Biochemist: The target is penicillin-binding protein activator LpoB from Pasteurellaceae: MKRVFLISLAALSLSGCAELTAINNKIGEFAGELNKTLGVSATQSIEDEAVSKRDIDTLYVRLKREFNFPTKDEYLGRAYGDVRKWKIQQMEQDGIVHETNPGVYYRMARAFGNKSQYYLDISLEKDGKNSKVYWKVRGTPDVAAEVKKDILKAIK

The starting minibinder is: SEKEVLKTIESQIDTPKEEIKKLRKELIKAEIKGKGGSMFKYVIKKVIEIIITLIINIIETLLSQ

Predicted starting complex, target first:
Amino acid sequence: MKRVFLISLAALSLSGCAELTAINNKIGEFAGELNKTLGVSATQSIEDEAVSKRDIDTLYVRLKREFNFPTKDEYLGRAYGDVRKWKIQQMEQDGIVHETNPGVYYRMARAFGNKSQYYLDISLEKDGKNSKVYWKVRGTPDVAAEVKKDILKAIK
Amino acid sequence: SEKEVLKTIESQIDTPKEEIKKLRKELIKAEIKGKGGSMFKYVIKKVIEIIITLIINIIETLLSQ
């Protein structure tokens, strides 16, 4: 007698095609937001640039702090022997770049995200009285937009 | 009515979707600064709570016709 209750519930669901289509679309959008949050979305390379009136050495300090870029020494810490060899390999796997040439050029790069799925690479070059800031983000468009916002704020 | 039930379910999905967007934005900010580990654990816990609450709300709506 009540054995058809589940079939009847399914039939009721099918009778509202427009409303069910809207619900299905919203479930798809919800699942999309979950996938992005869990770090399983596809990534792409997004490049951008800006000019700053600040000197390059000041930009280096600000961007290093803003994005918590490690120096190679900071990454390796007090490690020695075999532990240090392991950390050097991990530094290379994490794509850590920290190149300094005061007054001329800096480059800082690191992975980020809960699975190291994103990558940020910032280059600073002297441009006369100004400084040029170049960056590449491997990530999603919303991650790249947030990085750009933070860079532009730091180089004002 | 059944139309009202379906519309209620439709709107019930919007609120948790927006909550997840807000959580994701805070997670991205922390991850960019290299400080994402504890924020990720917090966000996963909140996402699980949001999903459970959504499922319960949909079931209650379907049963309360």

Structural biologist: All structures and binding outcomes here are model predictions, so experiments might show something different.

Biochemist: In the first round, does F40Y gain or lose affinity?

Structural biologist: Neither; predicted affinity is conserved, and the starting design remains the current lead. Either ring, on the binder's second helix, rests against target Asn114, and the hydroxyl adds no hydrogen bond.

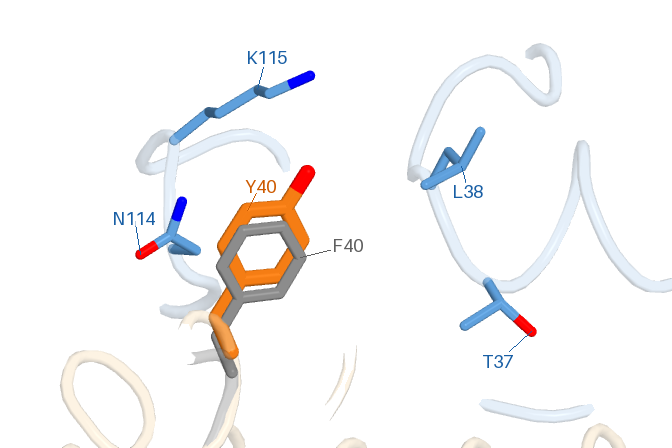
F40Y near target Asn114 and Lys115, with the old side chain gray, the new one orange and target residues blue. Here and below, any dashes link polar atoms that lie close in one sampled model; a bond that most other predictions lack is treated as absent in the text.

Biochemist: Is L27M+F40K likely to harm binding?

Structural biologist: No, it is predicted to be neutral and isn't kept. Binder Met27 only grazes target Thr37, as leucine does. Binder Lys40 leaves target Asn114 and sits near the like-charged Lys115, apparently at little net cost.

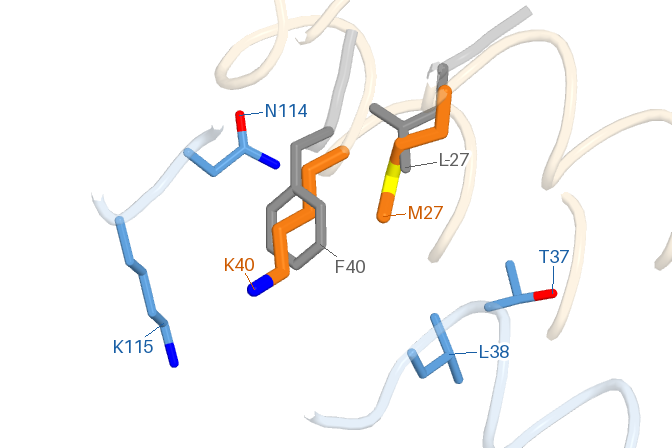
L27M+F40K near target Thr37, Leu38, Asn114 and Lys115.

Biochemist: Is I20V a neutral change?

Structural biologist: Yes, by prediction, so the current lead stands. On the binder's first helix, the smaller valine still meets target Phe30 and Glu33 and also touches Leu34, so isoleucine's extra carbon seems dispensable.

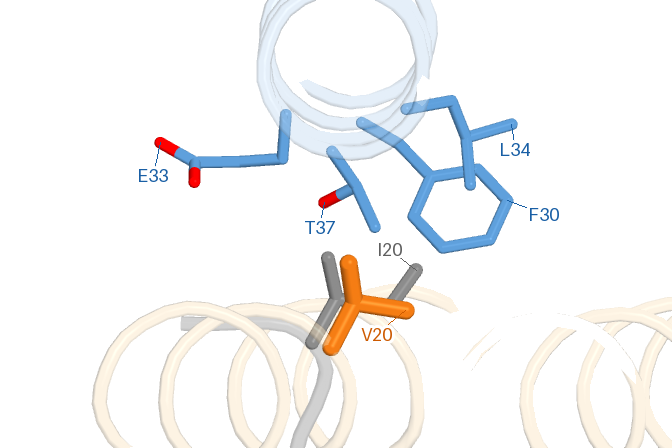
I20V beside target Phe30, Glu33 and Leu34.

Biochemist: How would a binder carrying E10R+L27P+V47I+L54F fare?

Structural biologist: Likely far worse, with no reliable modelled placement, so it is dropped. Arginine replaces a binder glutamate beside target Lys26, inviting repulsion, and proline could disrupt the first helix. The binder's residue 47, near target Leu34, and residue 54, against Phe30, both grow. No single mutation can be blamed.

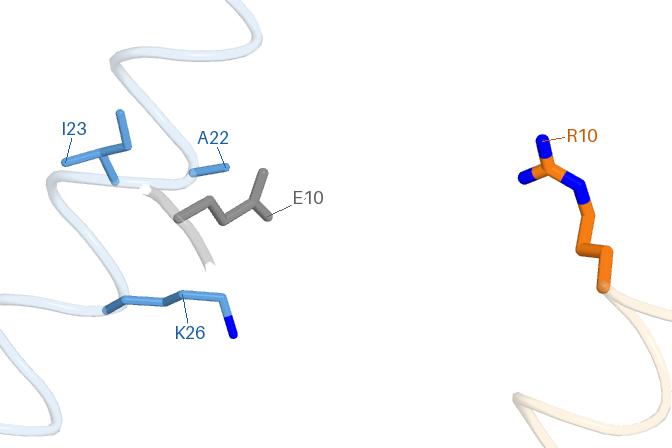
E10R near target Ile23 and Lys26, with the variant laid onto the earlier pose.

Biochemist: Does E31K gain or lose affinity?

Structural biologist: It loses heavily in the prediction and is rejected. Binder Glu31 lies against target Gly113 and hydrogen-bonds to the Asn114 backbone, whereas the variant finds no convincing pose. Lysine's side chain cannot accept a hydrogen bond, and its charge may suit this loop poorly.

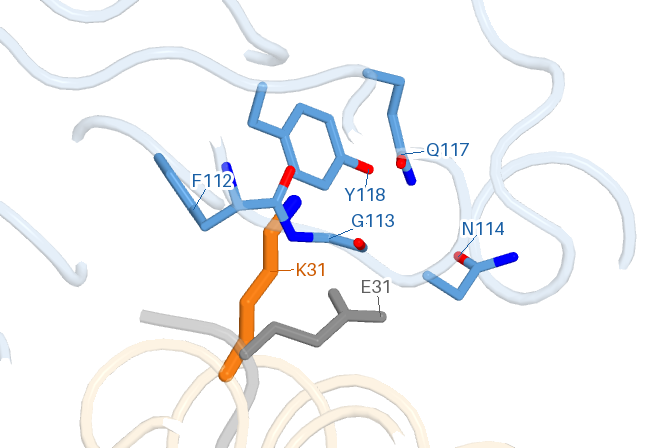
E31K near target Gly113 and Asn114, with the variant laid onto the earlier pose.

Biochemist: Is E2L likely to be harmful?

Structural biologist: No, likely neutral, and it isn't adopted. Binder Glu2 only brushes target Leu12 and Ser15, and leucine makes no lasting contact, so this tip of the helix probably matters little.

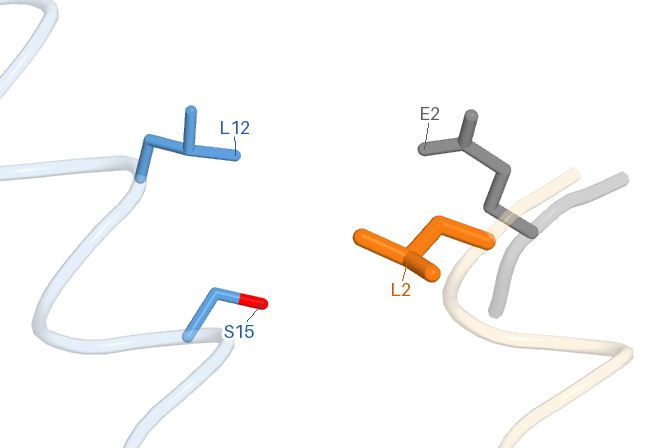
E2L near target Leu12 and Ser15.

Biochemist: Is K3L+L6I+R24K+F40R neutral for binding?

Structural biologist: No, it is predicted to be very detrimental and is discarded, with no dependable pose. Binder Arg24 hydrogen-bonds to the target's Lys36 backbone and Thr140 and forms a salt bridge with Asp142. Lysine may be unable to span that network. But the binder also changes at residues 3 and 6, near target Glu19, and at 40, beside Asn114, so the cause is uncertain.

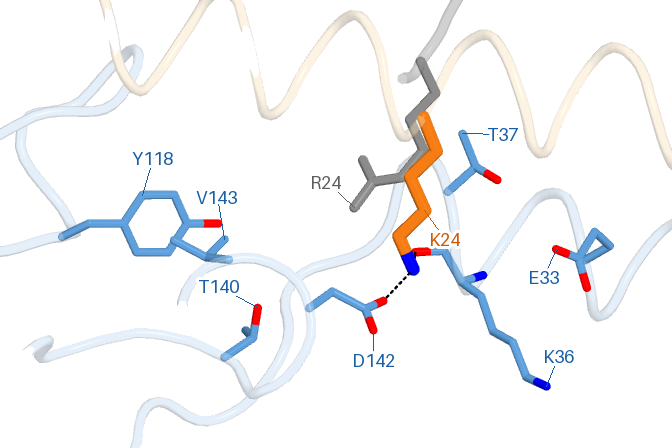
R24K among target Lys36, Thr140 and Asp142.

Biochemist: How would the binder fare with P16A?

Structural biologist: Likely far better, and it becomes the current lead. Both residues touch target Phe30, and nearby shifts, such as binder Arg24 reaching target Thr37, hardly explain so large a gain. Alanine restores the backbone hydrogen-bond donor that proline lacks, which probably steadies the first helix.

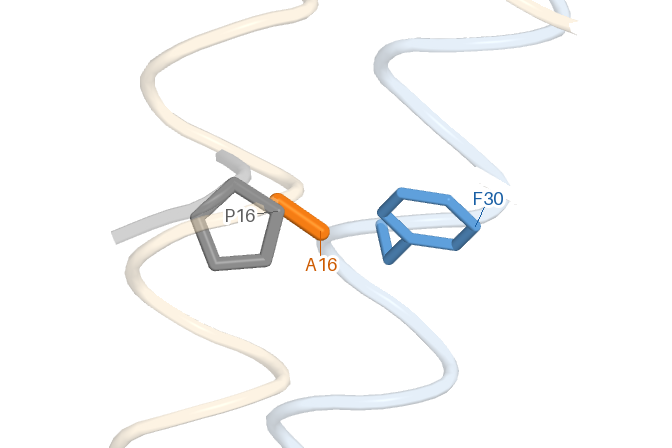
P16A beside target Phe30.

Biochemist: Does L6M gain or lose affinity?

Structural biologist: It loses predicted affinity, so leucine stays. Methionine meets the same target residues, Glu19 and Ile23, but elsewhere binder Lys7 leaves target Glu19, binder Arg24 leaves target Thr37, and binder Glu31 loses a hydrogen bond to target Asn114. The more flexible side chain may seat the helix less firmly.

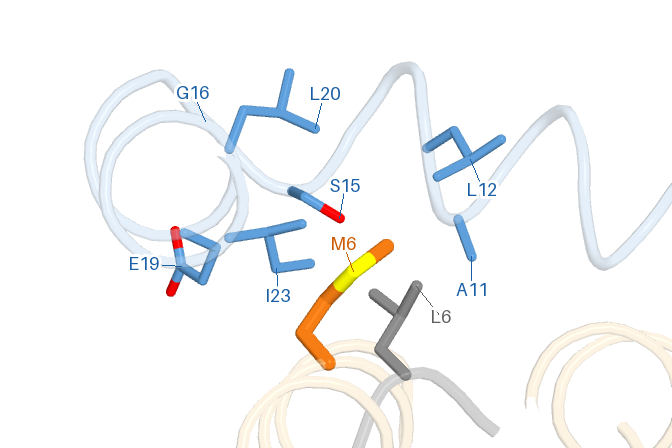
L6M near target Glu19 and Ile23.

Biochemist: Is I32H likely to be harmful?

Structural biologist: Yes, likely very harmful, and it is rejected. Binder Ile32 nestles among target Phe67, Phe112, Glu146 and Val147, while the histidine variant cannot be placed with confidence. A polar ring presumably fits this largely hydrophobic pocket badly.

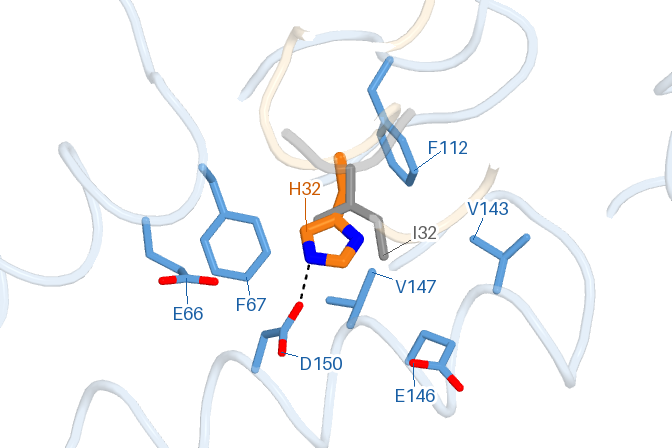
I32H among target Phe67, Phe112, Glu146 and Val147.

Biochemist: Is L6F+I20V+E31Y+I32L a neutral change?

Structural biologist: No, it is predicted to be beneficial and becomes the current lead. Binder Phe6 adds target Leu12 to its contacts. Binder Tyr31 lies along target Gly113, Asn114 and Tyr118, hydrogen-bonding to Asn114 and, through the backbone, to Arg110. The binder's Leu32 and Val20 keep their predecessors' partners. The new rings may help by covering more surface, though neither is tested alone.

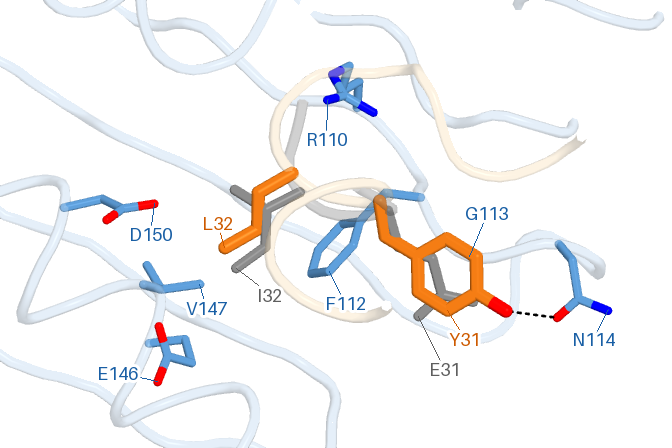
E31Y+I32L near target Arg110, Phe112, Asn114 and Val147.

Biochemist: How would a binder with K17I+V47L fare?

Structural biologist: Likely better, and it takes over as the current lead. Binder Ile17 gives up lysine's salt bridge to target Glu29 but still lies against Glu29 and Phe30. Binder Leu47 keeps target Leu34 and trades Leu38 for Thr37, while binder Tyr31 gains target Phe112 and a hydrogen bond to the Asn114 backbone. A better hydrophobic fit may outweigh the lost charge pair, but the credit can't be divided.

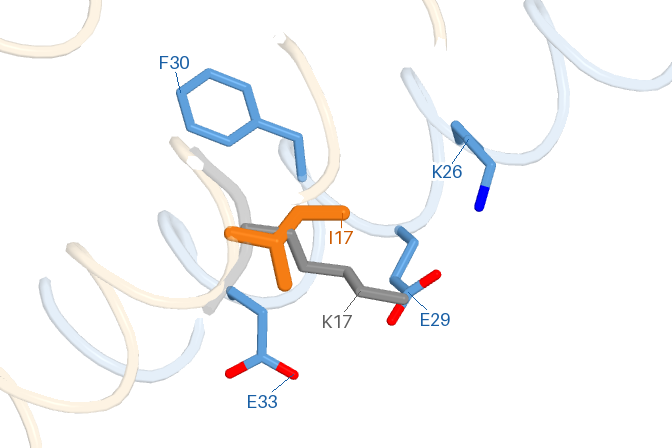
K17I near target Glu29 and Phe30.

Biochemist: Does A16R+K33E+F40L+I50Q gain or lose affinity?

Structural biologist: It loses a great deal of predicted affinity and is dropped. Binder Glu33 cannot make lysine's salt bridge to target Glu66. Binder Arg16 still touches target Phe30, but polar Gln50 scarcely does, and binder Leu40 moves from target Asn114 to Ser41. The pose shifts, and binder Arg24 loses its bonds to target Lys36, Thr140 and Asp142. Several mutations could contribute.

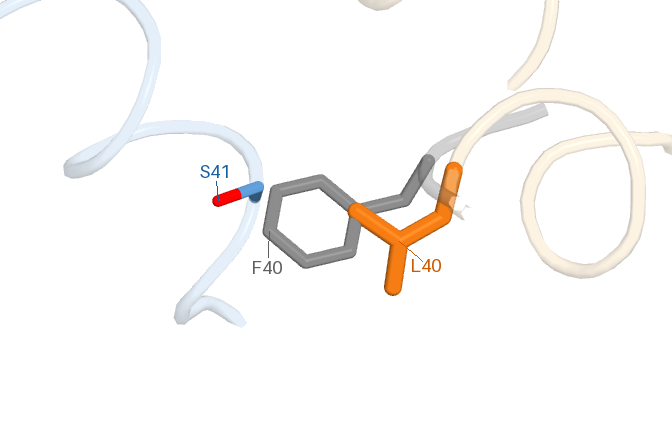
F40L near target Ser41, with the old binder laid onto the new pose.

Biochemist: Is D14E+Y31Q likely to be harmful?

Structural biologist: Yes, likely harmful, so it isn't kept. Binder Glu14 retains the salt bridge to target Lys26 but approaches the like-charged Glu29. Binder Gln31 keeps only target Gly113, losing tyrosine's hydrogen bonds and aromatic neighbors, and binder Arg24 loses its hydrogen bonds too. The missing ring is a plausible cause, though it isn't isolated.

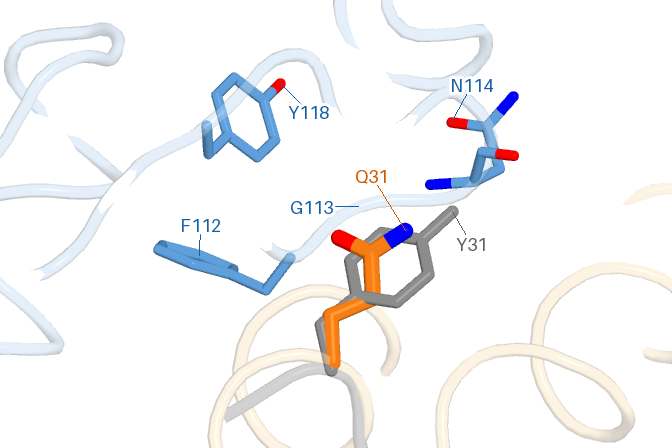
Y31Q near target Phe112, Gly113, Asn114 and Tyr118.

Biochemist: Is K3L+I9K+K33V+F40Y neutral?

Structural biologist: No, it is predicted to be strongly detrimental, lacks a credible pose and is discarded. Binder Lys9 puts a charge where isoleucine meets target Ile23, and binder Val33 cannot pair with target Glu66. These seem likelier causes than the peripheral K3L or F40Y, which is predicted neutral alone in the starting design.

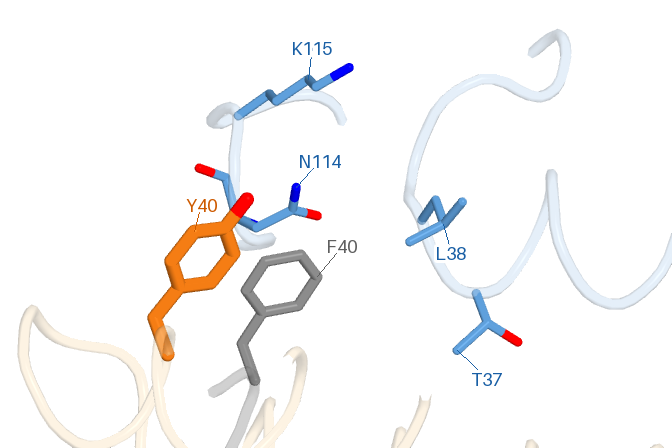
F40Y near target Asn114 and Lys115, with the variant laid onto the earlier pose.

Biochemist: How would the binder fare with D14P+Y31H?

Structural biologist: Likely far worse, so the current lead stands. Binder Pro14 forfeits the salt bridge to target Lys26 and may distort the helix. Binder His31 holds onto target Arg110, Gly113 and Asn114 but misses Phe112 and Tyr118. Either change could matter.

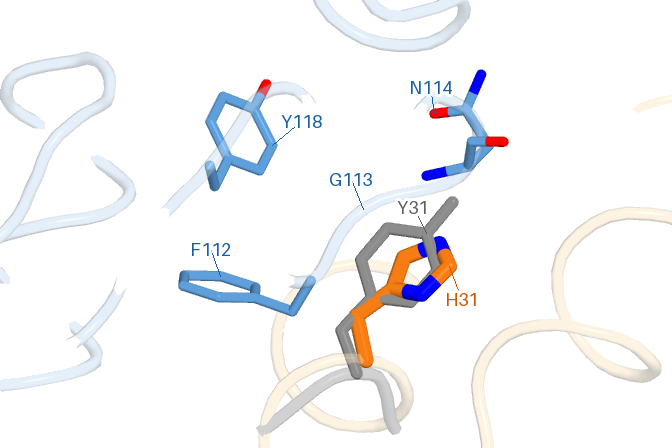
Y31H near target Phe112, Gly113, Asn114 and Tyr118.

Biochemist: Which design is best overall?

Structural biologist: The one carrying L6F+P16A+K17I+I20V+E31Y+I32L+V47L, which has a confidently modelled interface and is predicted to bind far better than the start: SEKEVFKTIESQIDTAIEEVKKLRKELIKAYLKGKGGSMFKYVIKKLIEIIITLIINIIETLLSQ

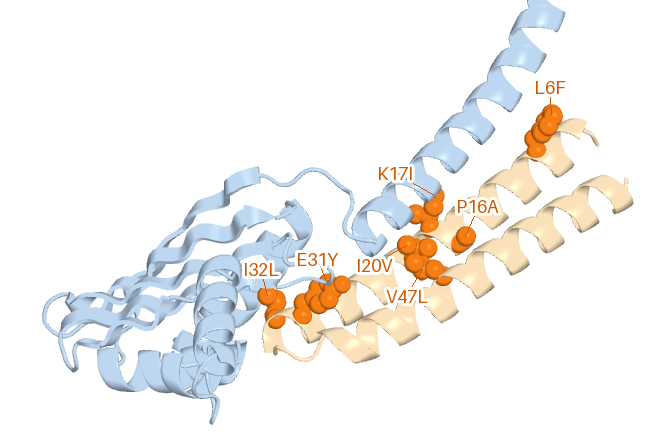
The final complex, with the target pale blue, the binder pale orange and side chains that differ from the start as orange spheres.

Biochemist: What does this target want from a binder?

Structural biologist: The predictions favor an unbroken first helix, with alanine rather than proline at binder position 16. They favor hydrophobic side chains at binder positions 6 and 9 against target Ile23, and at 17, 20, 47, 50, 51 and 54 around target Phe30 and Leu34. Binder position 32 suits leucine or isoleucine in the target's Phe67 and Phe112 pocket, and position 31 suits tyrosine along its Asn114 loop.

The favored designs also keep binder Asp14, Arg24 and Lys33 paired with target Lys26, Asp142 and Glu66, respectively, while binder positions 2 and 40 look more forgiving. The predictions argue against lysine at 31, histidine at 32 and methionine at 6 and, less certainly because those mutations come in groups, against new prolines in the helix, broken salt bridges at 14, 24 or 33, and polar residues at 9 or 50.